# An Antibody Fv Against a Carrier Domain: A Case Study in Recognition

The target is a carrier domain-containing protein from Eubacteriales.

Target sequence: MKEITKEEILEIVNSVQGVEVTINQCDDNLLELGLDSIKFIQIIVSLEETFECEIPDEKLLLTEMNSISKMLEVIQLAVSESNKSTFESSDI

Starting antibody Fv, VH and VL: VH: EVQLQQSGAELVKPGSSVKISCKTSGDSFKFGFMNWVKQSHGKSLEWIGNIFPGNGNTRYNQKFKGKATLTVDKSSSTAYIQLNSLTSEDSAVYYCARAARPFSLDYGFAIDYWGQGTTLTVSS VL: DIVMTQSPASLSASVGDTVTITCRASEFIDNYLTWYQQKQGGSPQLLVYAASNLGDAVPSRFSGSGSGTQFSLKINRLQPEDFGTYYCQHSSNVLFAFGGGTKLEIK

Computed backbone of the complex, before any changes:
């Protein structure tokens, strides 16, 4: 599996209107940079759409996803679970 | 290895619309903001806006809101700019351009790949 | 919005000269400053990224310097193929801005 990068997460986050996170801020707390709940939801939708994955409900918390680095960890897991479902859909 | 191929020159009447295409080959289309840049004859480069192909989200320079609409078609790896209500002021070369890819973002968001440009002429 | 101010707007020089072009950002952009060269009839091409790193196949007679808000591009031993227009651009976020350009003409 291709490994997802912080740069890929950063690009998706910056695709959301009103969100501007620089490359040096990947570990910064996004709440302190002005992220609100509306922007958080828009980021989640953008991540799921771009990676074609579904983030588990228990990870949809600002405490779990308040930095680019934390989003990376959650997305890597979510993509891994999506690929597991694909492999279980085998031809017989 | 990324290549951007734009559609050909356009000669159009005032008040009409035009759609310029930019096809990406050689790497992932989903990542790397696709930027659009205007250059009037003998003038500087103006940033129009960008689109993130992975989700279709757009940003516009305020000057071009209402003038330009950016879209993508992921199945064909093609980005588009539509320009509306054309006047002679819209006559220019239009470039698509993508940010540097991908082994390092130490570049920041630098643009590394440019299309060949599409000349738009709006005349009566 | 970050405004890029580039000078001079035009410059006449002879082959063999050394020239310097400057660019100022209205806000701190660290070293996220990019230089482009545009030859007549062509698309812009990357010369320098992150203020001082040369792009692929760019001759060593080109050099970039600066950080924060003040940047320069220097061309040593100017060659005939170096004539054209040079642009700076901040690359610190996704809200791009270009400098006004410097047209480098043969004297």

Structures and outcomes alike are computed, not measured: each change in binding is a structure prediction model's own judgement of that mutant's interface. Residues are numbered sequentially along each chain.

## CDR-H1 and CDR-L3

Carrying G to N at VH position 32 and S to L at VL position 92, the binder is predicted to be far weaker than the baseline, the best design so far. In the baseline, the backbone of VH G32, in CDR-H1, hydrogen-bonds to the target's E11, while VL S92, in CDR-L3, only grazes the target's T22. The mutant's interface is not placed reliably, so its new contacts cannot be read. One inference is that a side chain at position 32 crowds a spot where glycine has none. The baseline stays as it was.

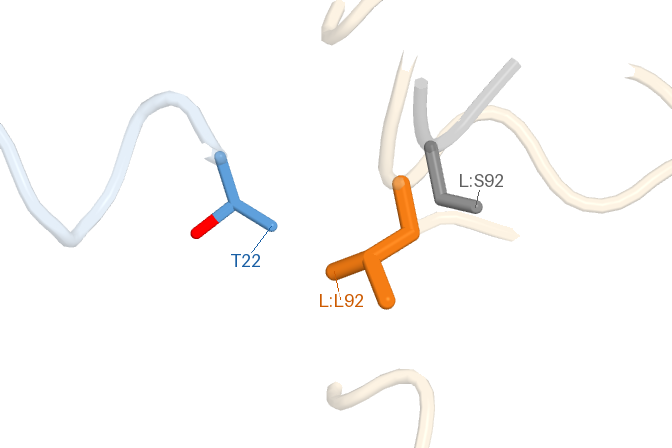
S to L at VL position 92, near the target's T22, with the old side chain gray, the new one orange and the target's residues blue. Throughout, dashed lines are the polar contacts of just the one model drawn; some don't hold up in repeat predictions, and the text doesn't count them.

## CDR-H2 and CDR-H3

The next mutant has three VH swaps, F to I at position 52, R to T at position 59 and F to L at position 109, and is predicted to bind the target much less tightly than the baseline. F52 lies against the target's E11, I12 and S15. R59 hydrogen-bonds to the backbone of the target's N14, V16 and V19 and forms a salt bridge with its E20. F109, in CDR-H3, rests on the target's L10. Threonine is short and uncharged, so it probably cannot replace arginine's network, though the three effects cannot be separated. None of the swaps is kept.

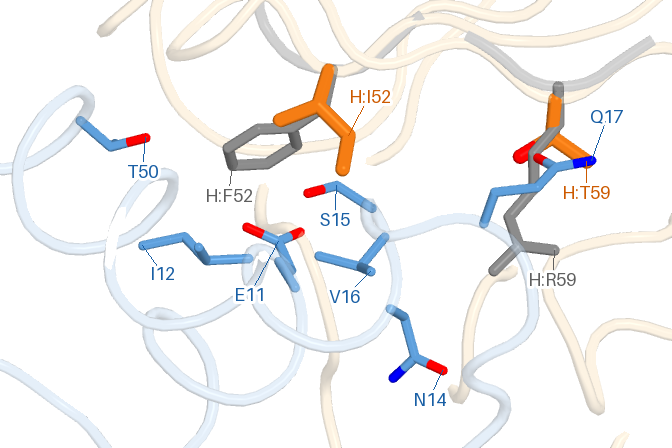
R to T at position 59 and F to I at position 52 in VH, laid onto the earlier design's pose, with the target's E11, N14, S15 and V16 among the residues drawn.

L to K at position 105 and F to L at position 109, both in VH CDR-H3, are together predicted to weaken binding. L105 sits against the target's E7 and I23, and F109 against its L10. A plausible reason is that charged lysine suits the greasy I23 less well than leucine does. The new contacts are too uncertain to test this, and F109 changes at the same time. The baseline stands.

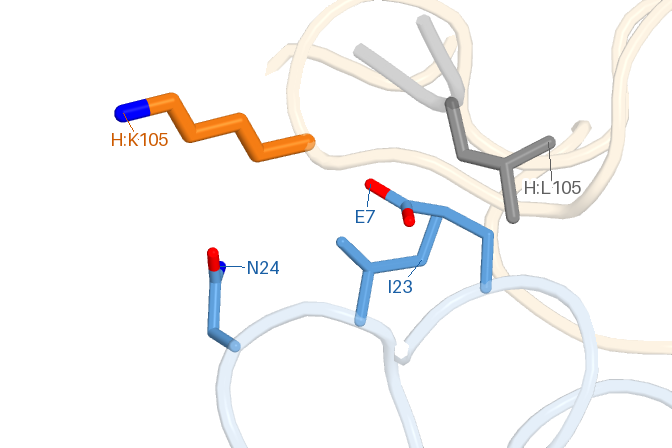
L to K at VH position 105, laid onto the earlier design's pose, with the target's E7, I23 and N24.

G to N at position 32 returns, now beside F to W at position 109, both in VH: the expected effect on affinity is strongly detrimental. The G32 backbone bond to the target's E11 and the F109 contact with its L10 are again the features at stake. Tryptophan stays aromatic but is larger, and may not fit. Still, the asparagine swap has now accompanied two large predicted losses, so position 32 is an equally good suspect. Neither swap is carried forward.

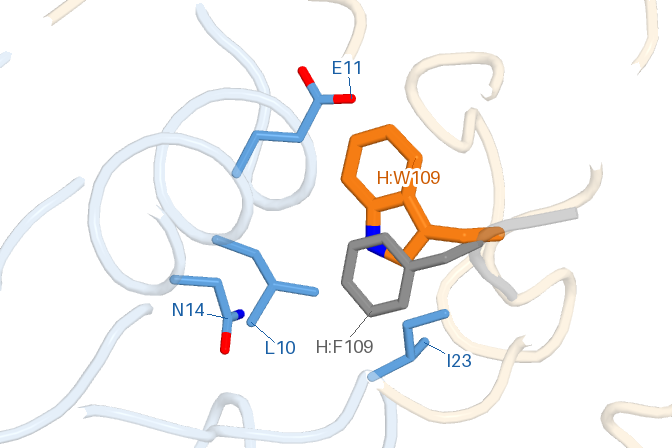
F to W at VH position 109, laid onto the earlier design's pose, with the target's L10, E11, N14 and I23.

## CDR-H1 and CDR-H2 around S15

Once F to Y at position 33 and N to Y at position 57 are made in VH, the modelled interaction with the target is severely undermined. F33 rests on the target's E11, N14 and S15. N57 hydrogen-bonds to S15, through both its backbone and its side chain, and to S46. The likely trouble is size: a bulky tyrosine replaces a compact amide that suits these small polar neighbours. The added hydroxyl at position 33 may matter too. The baseline is unchanged.

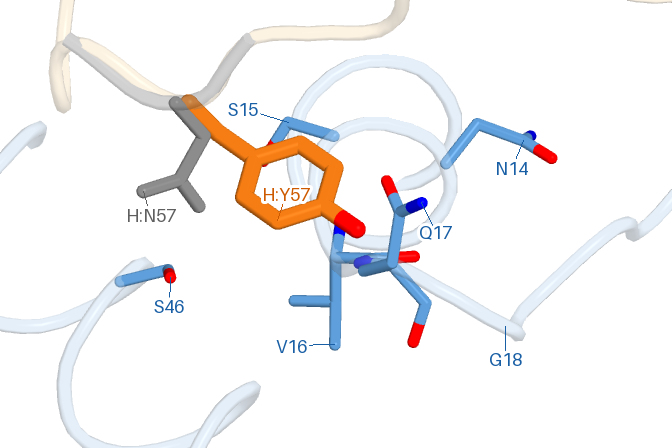
N to Y at VH position 57, laid onto the earlier design's pose, with the target's N14, S15 and S46 among the residues drawn.

With F to L at position 31, N to F at position 55 and L to F at position 105 in VH, the predicted affinity of the binder for the target falls steeply. F31 covers the target's E8, I12, T50 and F51, N55 hydrogen-bonds to its S15 and S46, and L105 touches its E7 and I23. Phenylalanine's side chain cannot hydrogen-bond as asparagine's does, which may explain part of the loss. The mutant is discarded.

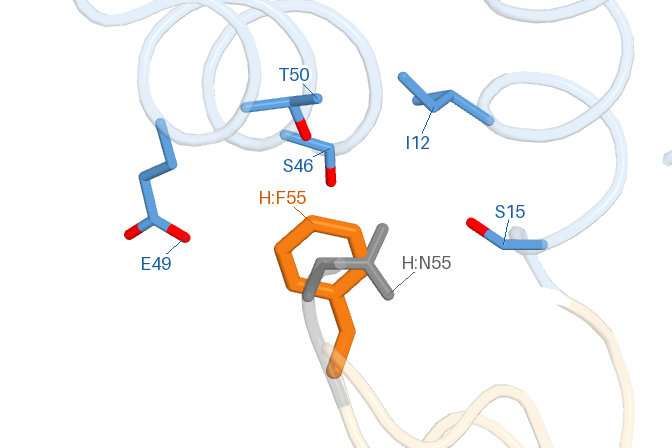
N to F at VH position 55, with the target's I12, S15, S46, E49 and T50.

## CDR-H2 and CDR-L3

Carrying R to Q at VH position 59 and N to T at VL position 93, the binder is predicted to be stronger than the baseline. Q59 keeps a hydrogen bond to the backbone of the target's N14 but gives up the bonds to V16 and V19 and the salt bridge with E20. VL T93 comes lightly into contact with the target's T22, where N93 had no steady partner. Counted this way, contacts are mostly lost, so they do not explain the gain. Both swaps are carried forward.

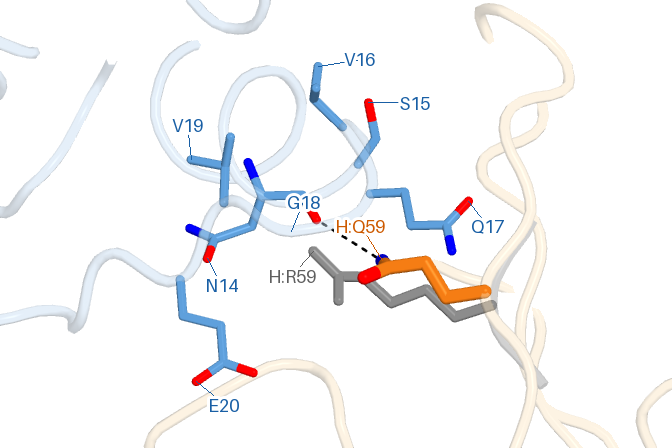
R to Q at VH position 59, with the target's N14, V16, V19 and E20 among the residues drawn.

The mutant with G to R at VH position 54 and S to Y at VL position 92 is predicted to bind the target far less tightly than the baseline. G54 lies close to the target's E49 and T50 with only slight contact, as does VL S92 with its T22. Both swaps put a large side chain where a small one sat, so crowding is the simplest inference, even though arginine's charge might have suited E49. The baseline holds.

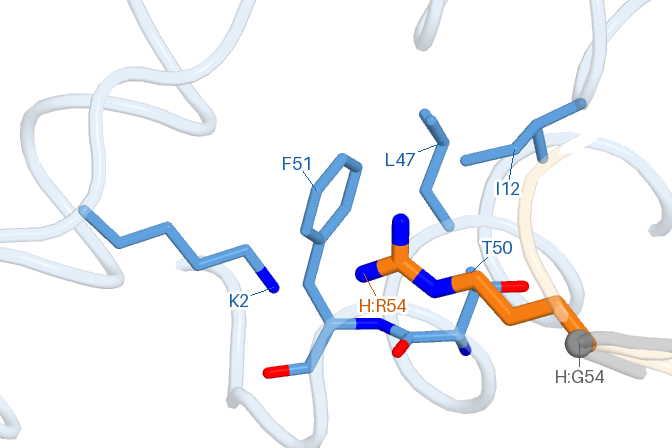
G to R at VH position 54, laid onto the earlier design's pose, with the target's L47, T50 and F51 among the residues drawn.

S to V at position 92 and L to F at position 95, both in VL CDR-L3, are together predicted to weaken binding. Locally little seems wrong: V92 makes fuller contact with the target's T22, and F95 stays against its E20 as L95 did. Elsewhere, though, VH F103 loses its contact with the target's I23. The larger light-chain side chains may cost the heavy chain its fit. Neither swap is retained.

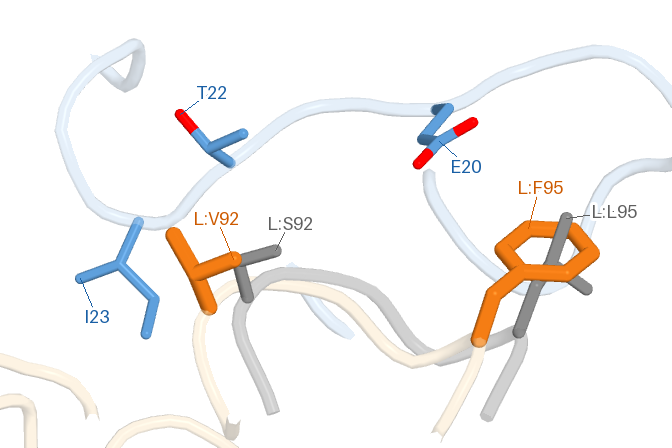
S to V at position 92 and L to F at position 95 in VL, with the target's E20, T22 and I23.

For F to L at VH position 31, G to K at VH position 108 and L to F at VL position 95, the expected effect on affinity is strongly detrimental. F31 spans the target's E8, I12, T50 and F51, G108 lies near its I23, and VL L95 meets its E20. Leucine lacks the broad aromatic face that F31 offers, a possible cause, but lysine beside I23 is another. The baseline is untouched.

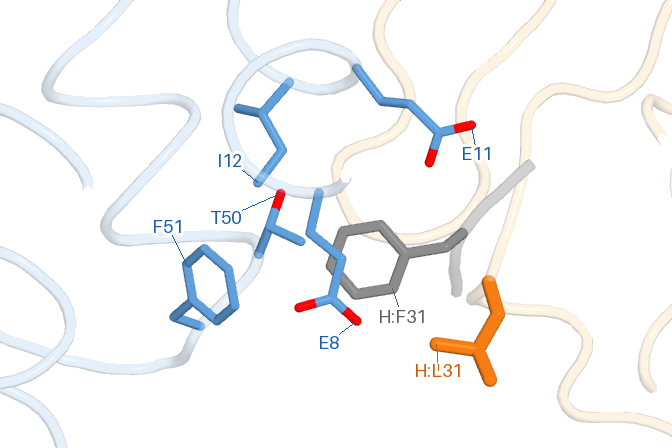
F to L at VH position 31, laid onto the earlier design's pose, with the target's E8, E11, I12, T50 and F51.

## CDR-H2 and CDR-H3 facing the N14 loop

Once Q to R at position 59 and F to E at position 103 are made in VH, the modelled interaction with the target is severely undermined. The first swap restores the starting arginine in place of the glutamine bonded to the backbone of the target's N14. The second replaces a phenylalanine resting on the target's E7 and I23. Glutamate would bring a negative charge towards E7 and give up a greasy contact, so repulsion is a reasonable inference. Q59 and F103 remain.

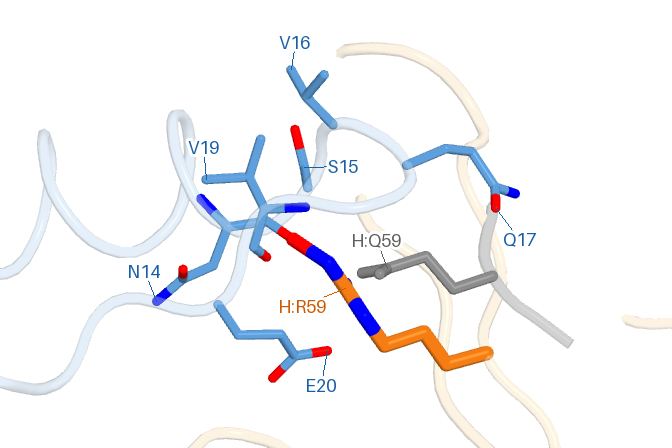
Q to R at VH position 59, with the target's N14, V16, V19 and E20 among the residues drawn.

With F to I at VH position 109 and S to D at VL position 91, the predicted affinity of the binder for the target falls. F109 lies on the target's L10, while VL S91 has no steady contact. Isoleucine is greasy but not aromatic, which may make it a poorer partner here. Aspartate's new charge could also contribute. The baseline stays.

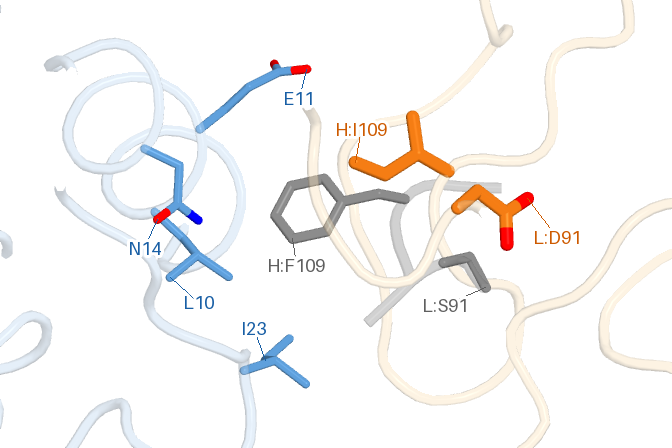
F to I at VH position 109 and S to D at VL position 91, with the target's L10, E11, N14 and I23.

Carrying R to Q at position 101 and F to Y at position 109, both in VH, the binder is predicted to be stronger than the baseline. Y109 trades the contact with the target's L10 for a hydrogen bond to its N14, and Q101 now brushes E11. Nearby, P102 gains contact with E7, and the F103 backbone hydrogen-bonds to E11. Some contacts are lost, including F33 with N14. Tyrosine's hydroxyl, which phenylalanine lacks, plausibly helps. Both swaps join the baseline.

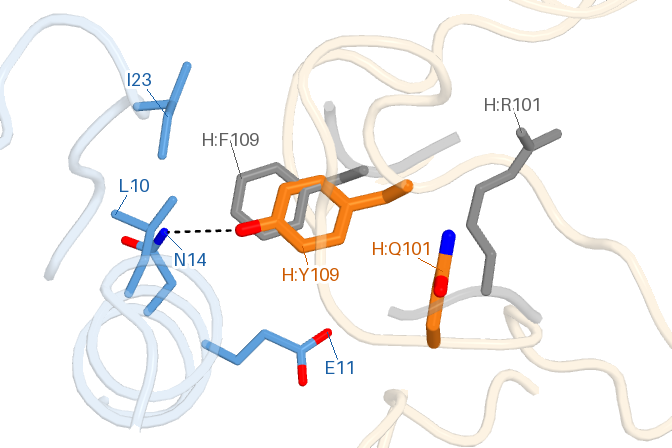
F to Y at position 109 and R to Q at position 101 in VH, with the target's L10, E11, N14 and I23.

The mutant with F to Y at VH position 52, L to G at VH position 105 and F to L at VL position 96 is predicted to bind the target more tightly than the baseline. Y52 keeps F52's contacts with the target's E11, I12 and S15 and adds a hydrogen bond to E11, a likely benefit of its hydroxyl. G105 gives up L105's contact with I23, and VL position 96 has no steady contact before or after. All three swaps are carried forward.

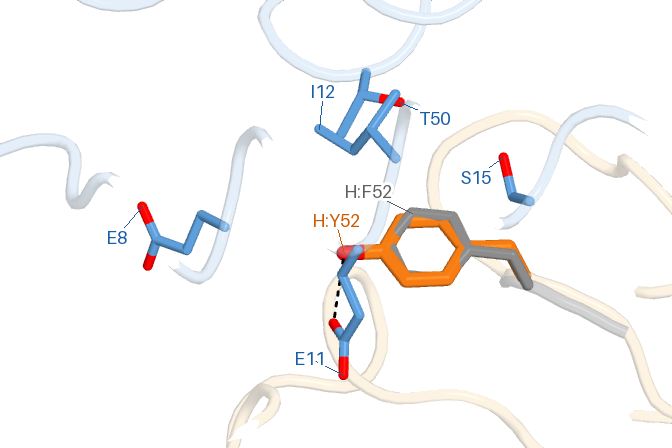
F to Y at VH position 52, with the target's E8, E11, I12, S15 and T50.

## CDR-H1 and its neighbours

K to L at position 30, F to W at position 33 and Q to H at position 101, all in VH, are together predicted to weaken binding greatly. K30 hydrogen-bonds to the backbone of the target's T50 and forms a salt bridge with its E52. F33 rests on E11 and S15, and Q101 skims E11. Leucine has no charge to offer E52, a probable part of the loss. The baseline keeps its residues.

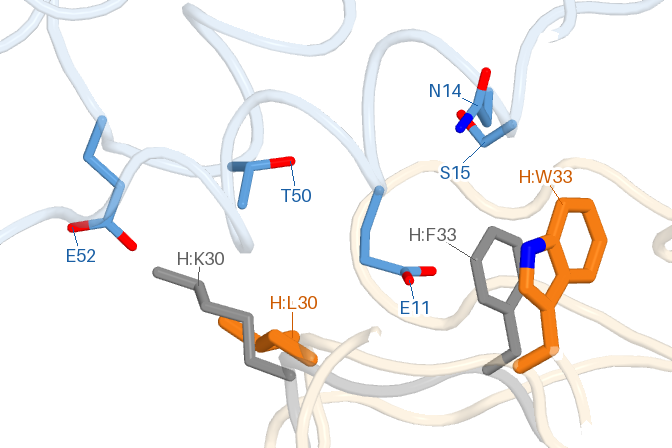
F to W at position 33 and K to L at position 30 in VH, with the target's E11, N14, S15, T50 and E52.

For T to Q at VH position 58, Y to V at VH position 109 and V to L at VL position 94, the expected effect on affinity is strongly detrimental. VL L94 gains firmer contact with the target's N14, but V109 cannot make Y109's side-chain hydrogen bond to that residue. The Q59 bond to N14's backbone disappears too, as do F103's contacts with L10 and I23. The mutant is set aside.

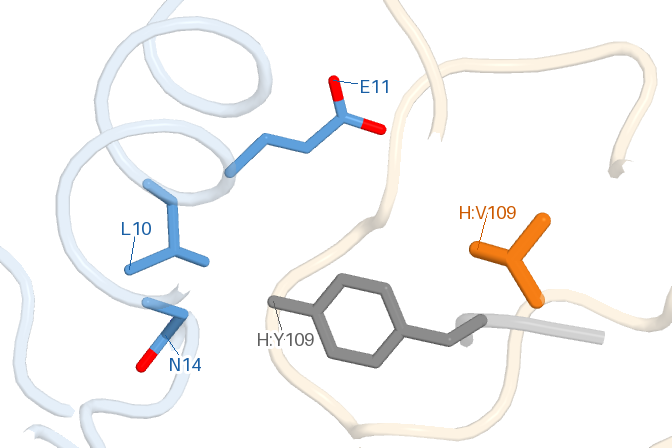
Y to V at VH position 109, with the target's L10, E11 and N14.

Once F to R at position 33 and G to I at position 54 are made in VH, the modelled interaction with the target is severely undermined. F33 rests on the target's E11 and S15, and G54 lies near its E49 and T50. Arginine's charge might have been expected to suit E11, yet it brings no predicted rescue. Loss of the aromatic ring and added bulk at position 54 are both possible causes. The baseline stands.

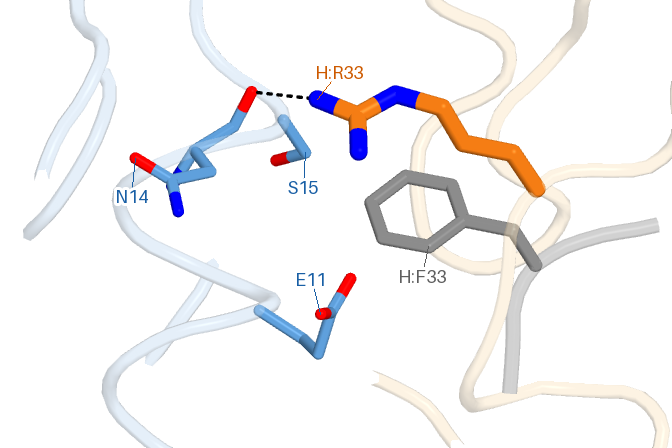
F to R at VH position 33, with the target's E11, N14 and S15.

## The assembled interface

The best design is the mutant that brought in Y52, G105 and VL L96, on top of Q59, Q101, Y109 and VL T93. It is predicted to bind far better than the start, with moderate confidence in its interface.

Final design, VH and VL: VH: EVQLQQSGAELVKPGSSVKISCKTSGDSFKFGFMNWVKQSHGKSLEWIGNIYPGNGNTQYNQKFKGKATLTVDKSSSTAYIQLNSLTSEDSAVYYCARAAQPFSGDYGYAIDYWGQGTTLTVSS VL: DIVMTQSPASLSASVGDTVTITCRASEFIDNYLTWYQQKQGGSPQLLVYAASNLGDAVPSRFSGSGSGTQFSLKINRLQPEDFGTYYCQHSSTVLLAFGGGTKLEIK

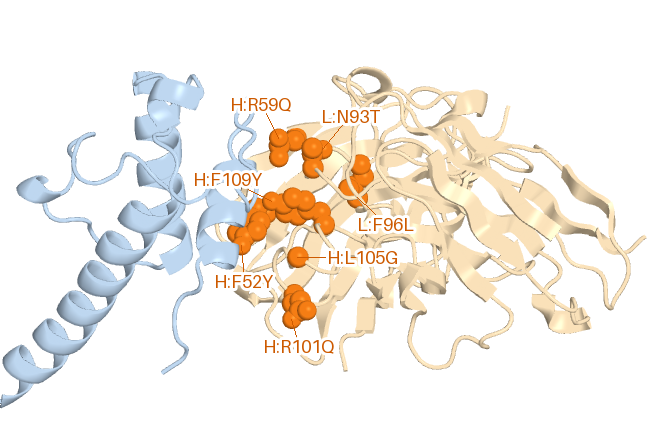
The whole final complex, with the target pale blue, the binder pale orange and the side chains that differ from the start shown as orange spheres.

## What this target wants from a binder

The predictions favor a heavy-chain-led interface. Because every mutant combined swaps, these lessons remain tentative.

In CDR-H1, keep K30 for the target's T50 and E52, and aromatic F31 for E8, T50 and F51. Keep F33 too: tyrosine, tryptophan and arginine all appeared in much weaker mutants. G32 seems best left without a side chain.

In CDR-H2, position 52 favors an aromatic residue with a hydroxyl, against E11, I12 and S15. Compact, polar N55 and N57 suit S15 and its neighbours. Q59 serves N14's backbone, and the arginine salt bridge with E20 appears dispensable. Bulk at G54 is best avoided.

In CDR-H3, position 109 favors tyrosine, which reaches N14; leucine, isoleucine, valine and tryptophan all came with losses. F103 should stay greasy, facing L10 and I23, and acids near the target's glutamates look unwise. Position 105 tolerates glycine, whereas lysine and phenylalanine accompanied losses.

The light chain plays a smaller part. T93 is favored, while larger residues at positions 92 and 95 never accompanied a gain.